# A minibinder against an Enterobacterales sugar aldolase

The target is a sugar aldolase from Enterobacterales.

Target sequence: MTTLAKEEHALREEMIRIAASFFQRGYATGSAGNLSLLLPDGNILATPTGSCLGNLDPQRLSKVDPQGEWLSGDKPSKEVRFHLALYRNNPCCKAVVHLHSTWSTALSCLEGLDPQNVIRPFYPPMW

Starting binder: MKSKFEEFKLSPEEGEPNEPYLSYLFRPEDGNPYLFALERPPTEEFPEGEIFIGLFPAESEEEAREYAISSLRAIKEEES

Predicted starting complex, target first:
Amino acid sequence: MTTLAKEEHALREEMIRIAASFFQRGYATGSAGNLSLLLPDGNILATPTGSCLGNLDPQRLSKVDPQGEWLSGDKPSKEVRFHLALYRNNPCCKAVVHLHSTWSTALSCLEGLDPQNVIRPFYPPMW
Amino acid sequence: MKSKFEEFKLSPEEGEPNEPYLSYLFRPEDGNPYLFALERPPTEEFPEGEIFIGLFPAESEEEAREYAISSLRAIKEEES
């Protein structure tokens, strides 16, 4: 198994944990909301269209290239185009969360983020 | 509860008095990425509104602000 494959496997598992946390805390309900992470190979891992953040399968997460080409997994969320715009504009962006919530709810979500609970890059000194 | 982030309000783009987006920059504790949030007011499809949260490292507040402002522009352009 390559180093990149080990890193991608870990990020898939971490994405599941983060998404489930958002769902359990009520920041996302039903199929609302979507999340994406930047992979070490430069591609993007995203929640699939119509998926529930509380019931994601790490092997079925959508993988897309920076131009939005669907590479593997289930079909990506239609809103991934907004995530891709952020990654293209900010090469240092490592994760994007899209929620359907009020400002006060979103602030609570931000304060709940912890580097140990958010994706930790394998490259020094990223995050 | 007290916030661990410093909030910096970013003004909407000039010349659009009804600009639907508000943006905020948050500086986290040391070692954490900066966060930005882009808020869109409620619509029929999303009656509670929408929030995009981006996580990125930056070495200074000025660099983080530049990333947040350019991110706002990128989202607006994607919607056009």

All structures and binding effects described here are computed predictions, not measurements.

## The binder's helix and fourth strand

The first variant changes the binder from G to A at position 54, Y to K at position 67 and E to A at position 78. Predicted binding is stronger, and it becomes the parent sequence. On the fourth strand, A54 brushes target L86 and C93 as well as A95. On the helix, K67 stays against target N90 and C92 but drops a hydrogen bond to N90, while A78 stays against target F82 and gives up salt bridges to R81 and R88. Those polar links appear dispensable, although no single change can be credited.

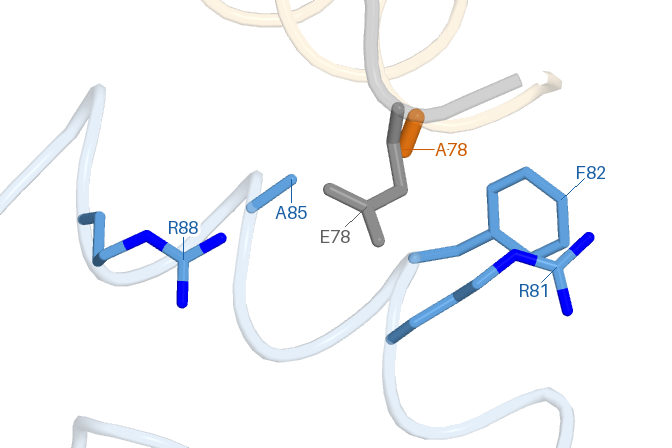
E to A at position 78 beside target R81, F82, A85 and R88, with the old side chain gray, the new one orange and target residues blue. Only one of the repeated predictions is pictured each time, with dashes for its possible hydrogen bonds; a bond that most other predictions lack is treated as absent in the text.

Next come E to K at position 48, E to L at position 50 and A to S at position 54. The variant is far less likely to bind, by the model, and is dropped. In the parent, loop residue E48 bonds backbone to backbone with target T102, and strand residue E50 hydrogen-bonds to target H98. The variant cannot be placed reliably on the target, so its contacts cannot show which change is responsible.

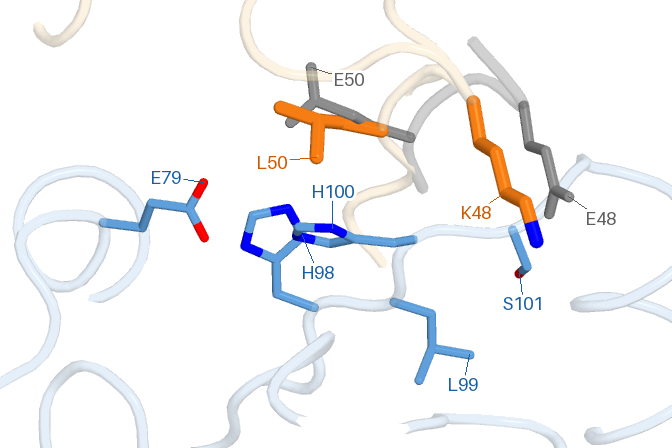
E to L at position 50 and E to K at position 48, with target E79 and H98 through S101.

A to G at helix position 74 is expected to enhance affinity and is carried forward. Alanine rests against target A85 and N89, whereas glycine only grazes them. Glycine usually destabilizes a helix, but here the missing methyl may let the helix settle more comfortably against the target.

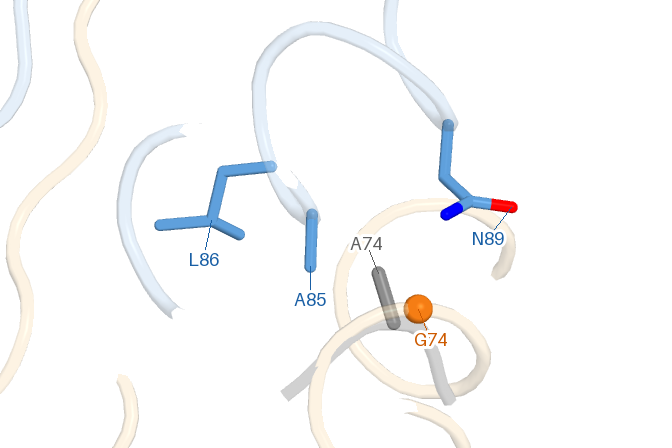
A to G at position 74, with target A85, L86 and N89.

E to Y at position 50 is computed to be unfavorable, so the parent stands. Tyrosine still lies against target H98 and removes a like-charge approach to target E79, but the hydrogen bond to H98 disappears. That bond seems to be worth more than the repulsion costs.

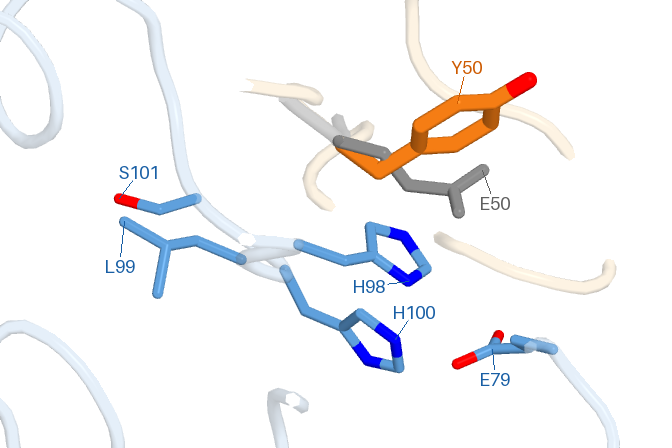
E to Y at position 50, with target E79 and H98 through S101.

With S to I at helix position 71, predicted binding is weaker, and serine stays. Its hydroxyl hydrogen-bonds to target N90, while isoleucine offers only nonpolar contact with N90 and L86. Binder I75 also loses touch with target F82, suggesting that the branched side chain displaces the helix.

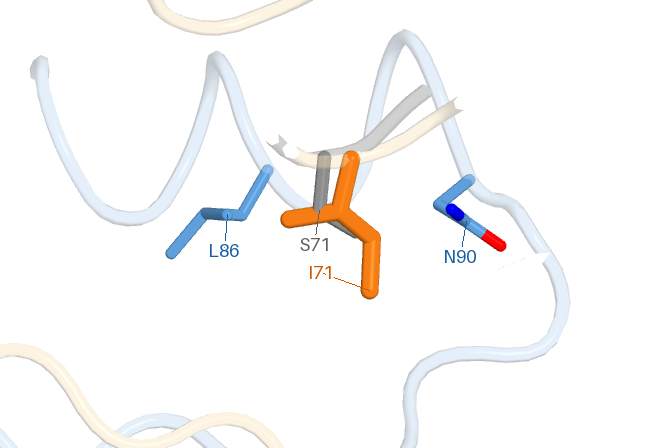
S to I at position 71, with target L86 and N90.

E to M at position 50 is expected to reduce affinity and is set aside. Methionine touches target F82 as well as H98 but, like tyrosine, loses the hydrogen bond to H98. The backbone bond between binder G49 and target S101 also goes. Extra hydrophobic contact apparently cannot replace the polar anchor.

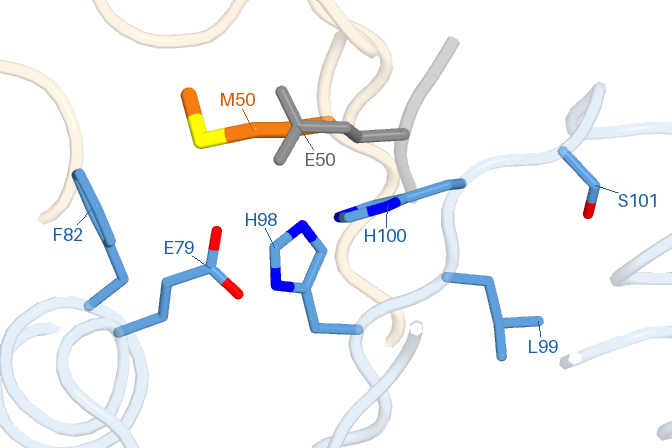
E to M at position 50, with target E79, F82 and H98 through S101.

## The sheet face and neighboring contacts

F to L at position 26, on the second strand, leaves predicted binding about the same, and the parent is kept. Both side chains lie against target W103, so this contact seems not to require an aromatic ring.

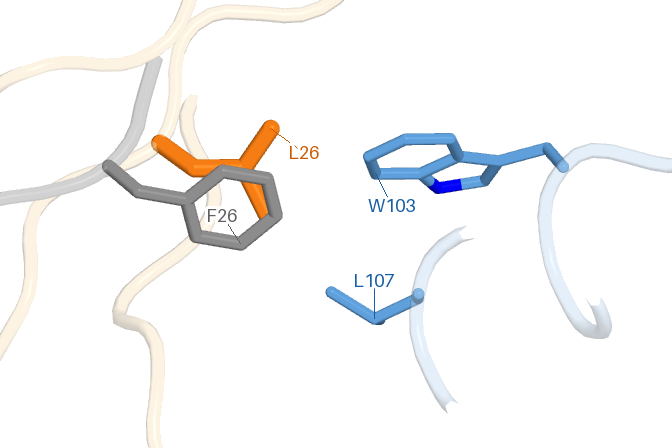
F to L at position 26, with target W103 and L107.

P to I at position 57, just past the fourth strand, is computed to be neutral and is not adopted. Unlike proline, isoleucine has a backbone NH, and a backbone hydrogen bond to target C92 appears. It keeps contact with target K94 and trades W127 for Y123. The new bond may be offset by losing proline's rigidity.

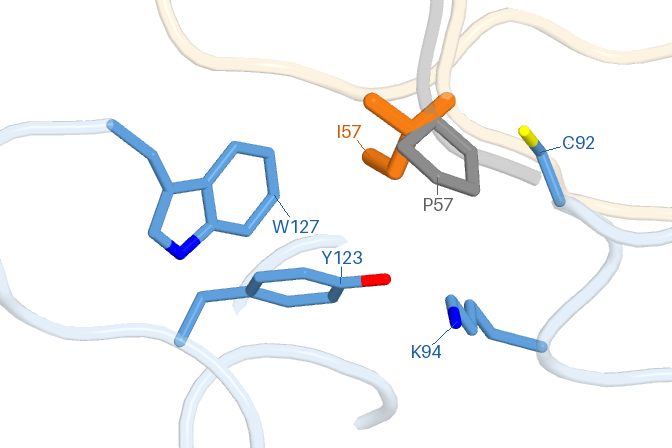
P to I at position 57, with target C92, K94, Y123 and W127.

After I to A at helix position 75, the model finds binding about equally likely, so isoleucine remains. Alanine still touches target F82 but no longer reaches L86. Meanwhile binder E77 gains a salt bridge to target R88 and a hydrogen bond to N89, which may compensate.

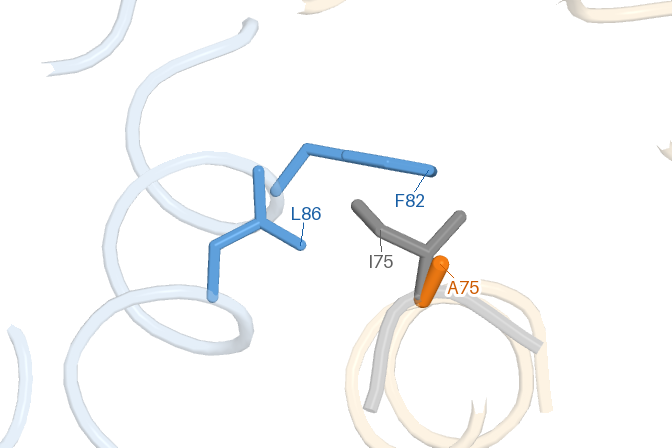
I to A at position 75, with target F82 and L86.

The next variant combines L to V at position 55, F to Q at position 56, P to N at position 57 and S to L at position 70. Predicted binding is weaker, and the parent stands. V55 preserves the backbone bonds to target K94 and A95 and adds contact with I119 and F122, while N57 bonds to the backbone of target C92. Q56 touches target C92 where phenylalanine covered N90, and L70, like serine, only skims target N89. Losing the ring or the proline could matter, but the effects cannot be separated.

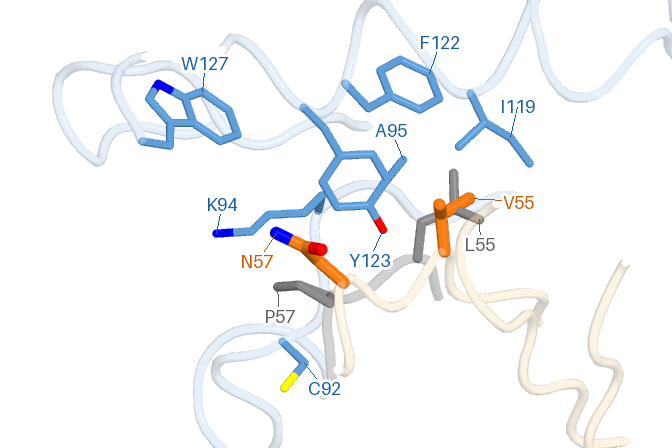
L to V at position 55 and P to N at position 57, with target C92, K94, A95, I119, F122, Y123 and W127.

P to D at position 28, on the second strand, is computed to be unfavorable and is discarded. Neither residue holds a steady contact with the target. However, binder F46 loses target H100, and binder G49 loses its backbone bond to target S101. Proline may help shape the sheet that positions this loop.

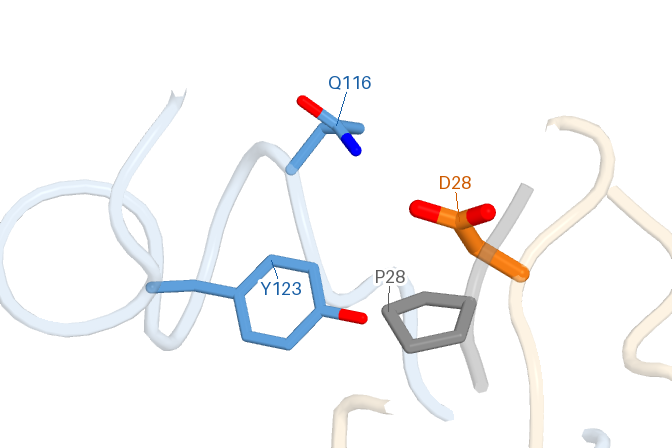
P to D at position 28, with target Q116 and Y123.

Another variant brings F to P at position 5, D to E at position 30, F to W at position 56 and G to A at position 74. It is expected to reduce affinity and goes no further. P5 forfeits the first strand's contact with target L107 and E111, and loop position 30 stays clear of the target. W56 reaches target C93 as well as N90, and A74 again presses on target A85 and N89. Both the lost phenylalanine at position 5 and the restored methyl are plausible costs.

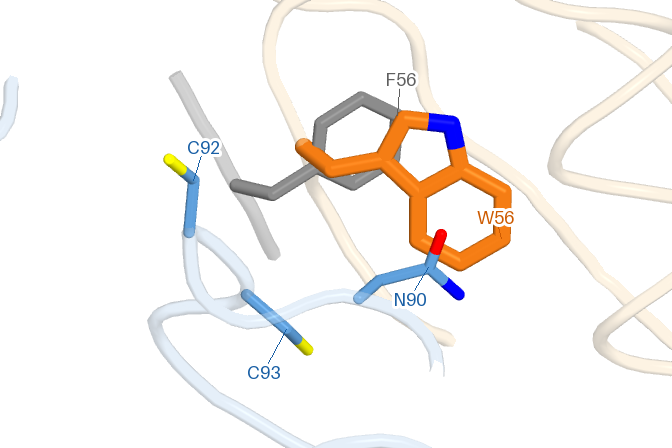
F to W at position 56, with target N90, C92 and C93.

Y to E at position 24, on the second strand, makes binding less likely by the model, and tyrosine is retained. Glutamate still touches target W103, but a charged carboxylate is probably a poorer partner for the indole than an aromatic ring. Binder I51 also loses contact with target L99.

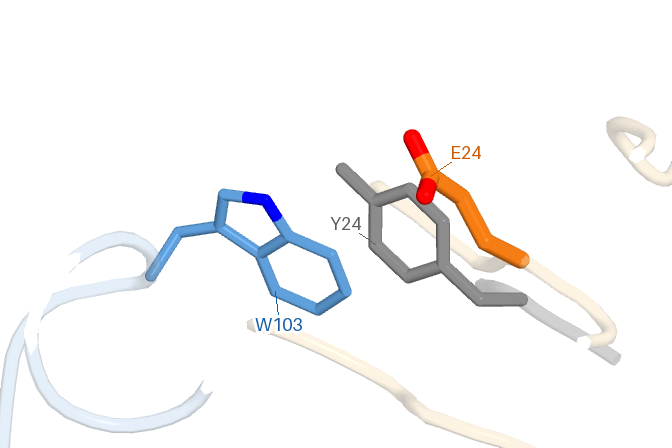
Y to E at position 24, with target W103.

Predicted affinity hardly moves with I to M at position 53, and the parent is unchanged. Methionine keeps the backbone bond to target V97 and the contact with L110, adding side-chain contact with V97 and L99. As binder I51 loses L99, the packing may simply be redistributed.

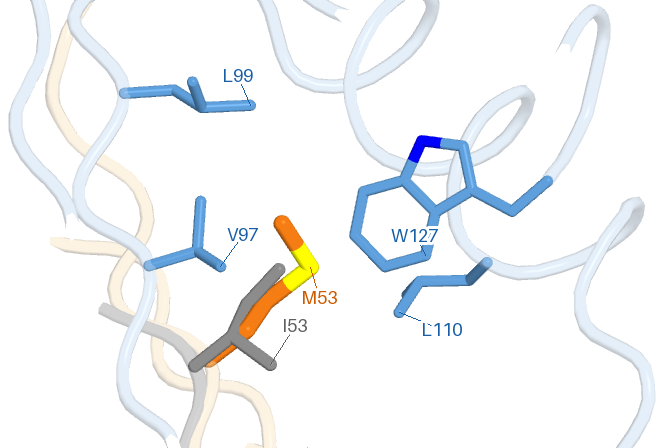
I to M at position 53, with target V97, L99, L110 and W127.

## The loops and the rim of the interface

M to G at position 1, K to V at position 2, D to G at position 30 and S to L at position 70 are together computed to be favorable, giving a new parent sequence. V2 now grazes target L107 and E111, L70 still only skims target N89, and G1 and G30 make no lasting contact. Elsewhere, binder P33 reaches target W127, binder F46 meets target E79, and binder E77 hydrogen-bonds to target N89. The benefit may come from a small shift in pose, and no one change can claim it.

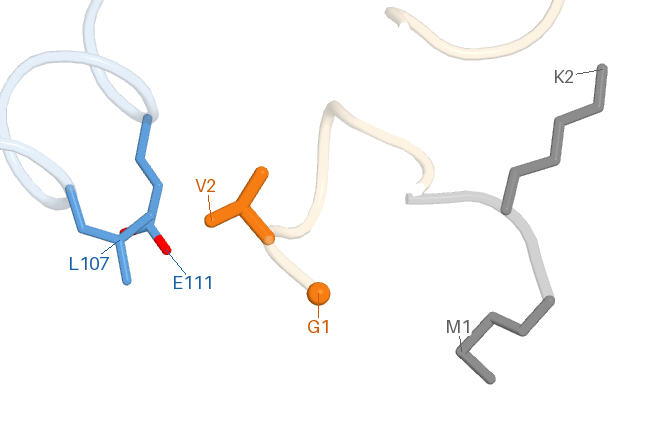
K to V at position 2 and M to G at position 1, with target L107 and E111 and the old binder laid onto the new pose.

With F to N at position 46, G to A at position 74 and A to L at position 78, predicted binding is weaker, so the parent stays. N46 gives up the ring's contacts with target E79 and H100. A74 and L78 both add bulk against target A85, and binder E77 loses its bond to target N89. Either a looser loop or a crowded helix could account for the result.

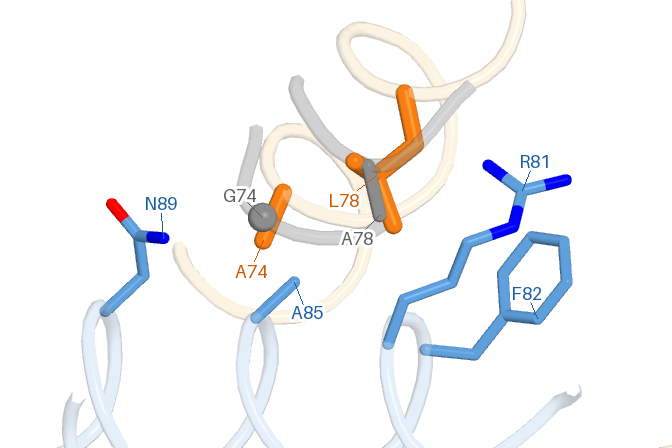
A to L at position 78 and G to A at position 74, with target R81, F82, A85 and N89.

L to V at loop position 10 is expected to enhance affinity and joins the parent sequence. Neither side chain has a steady partner on the target. Binder E39 gains a hydrogen bond to the backbone of target W103 while binder P33 loses target W127, but these shifts do not clearly explain the outcome.

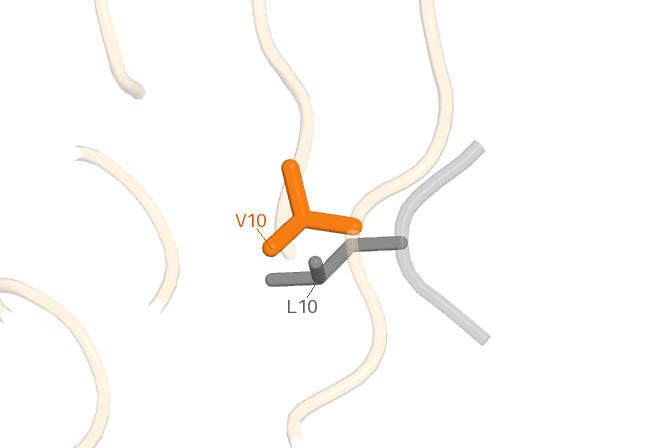
L to V at position 10, with no target residue close enough to be drawn.

P to T at position 57 is computed to be unfavorable, and proline stays. Threonine makes the same backbone bond to target C92 as isoleucine and touches target Y123, but loses proline's packing against C92 and K94. Its smaller, more polar side chain may make up less well for the missing ring.

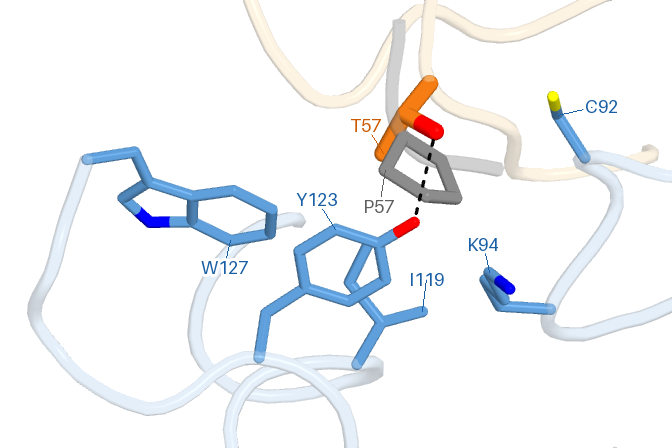
P to T at position 57, with target C92, K94, I119, Y123 and W127.

A further variant carries Y to W at position 24, N to M at position 32, G to Y at position 49 and E to T at position 50. Predicted binding is much weaker, and it is not kept. W24 remains against target W103, and M32 moves from grazing target Y123 to contacting P115 and I119. However, Y49 and T50 both lose their backbone bonds to target S101, and T50 lacks the hydrogen bond to target H98. Disruption at the entry to the fourth strand is the likeliest cause, though these changes are not isolated.

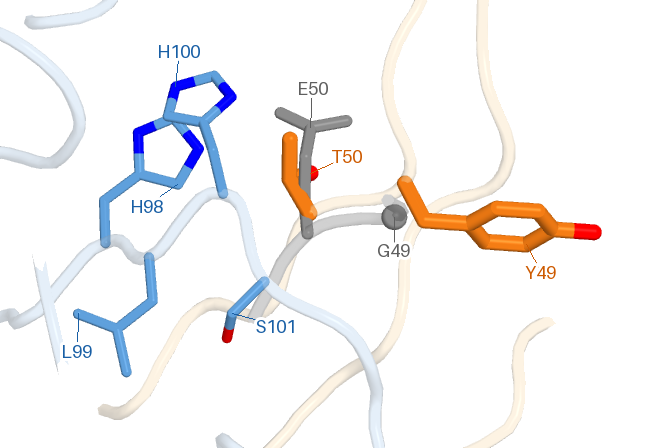
E to T at position 50 and G to Y at position 49, with target H98, L99, H100 and S101.

## The whole interface

The best design is the parent that gained V10. Compared with the start, it also carries G1, V2, G30, A54, K67, L70, G74 and A78. Its predicted binding is much stronger, and the model is confident in the interface.

Final binder: GVSKFEEFKVSPEEGEPNEPYLSYLFRPEGGNPYLFALERPPTEEFPEGEIFIALFPAESEEEAREKAILSLRGIKEAES

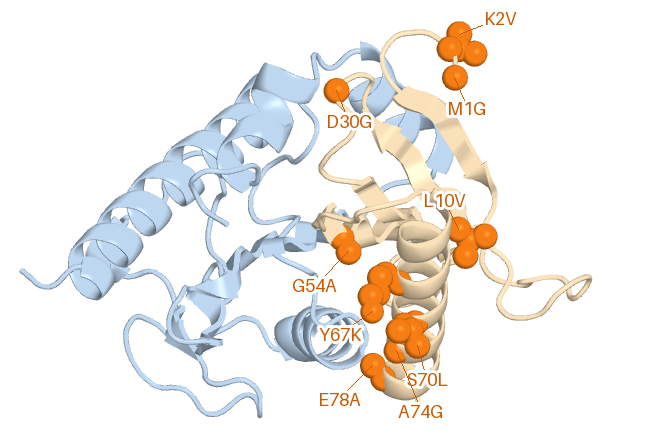
The final complex, with the target pale blue, the binder pale orange and side chains that differ from the start as orange spheres.

The predictions favor a binder that extends the target's sheet. Binder positions 48 to 51, 53 and 55 make backbone bonds along target K94 to T102. Glutamate is preferred at position 50, apparently for its hydrogen bond to target H98, and G49 is best left alone. The strand's hydrophobic residues also carry the interface, with binder I51 against target W103 and A106, F52 against F82 and H98, I53 against L110, and L55 against I119 and F122.

Around target W103, the model favors uncharged, hydrophobic cover from binder Y24 and F26, with leucine tolerated at 26. On the binder's helix, it favors glycine at 74, serine at 71 to bond with target N90, and nonpolar residues at 75 and 78 facing target F82. Position 57 suits proline or isoleucine.

The changes to avoid, by these predictions, are replacing binder E50, placing an acid at 24 or 28, adding bulk at 71 or 74, and putting threonine at 57. More contact alone is a poor guide to predicted affinity, especially when it costs a side-chain hydrogen bond to target H98 or N90.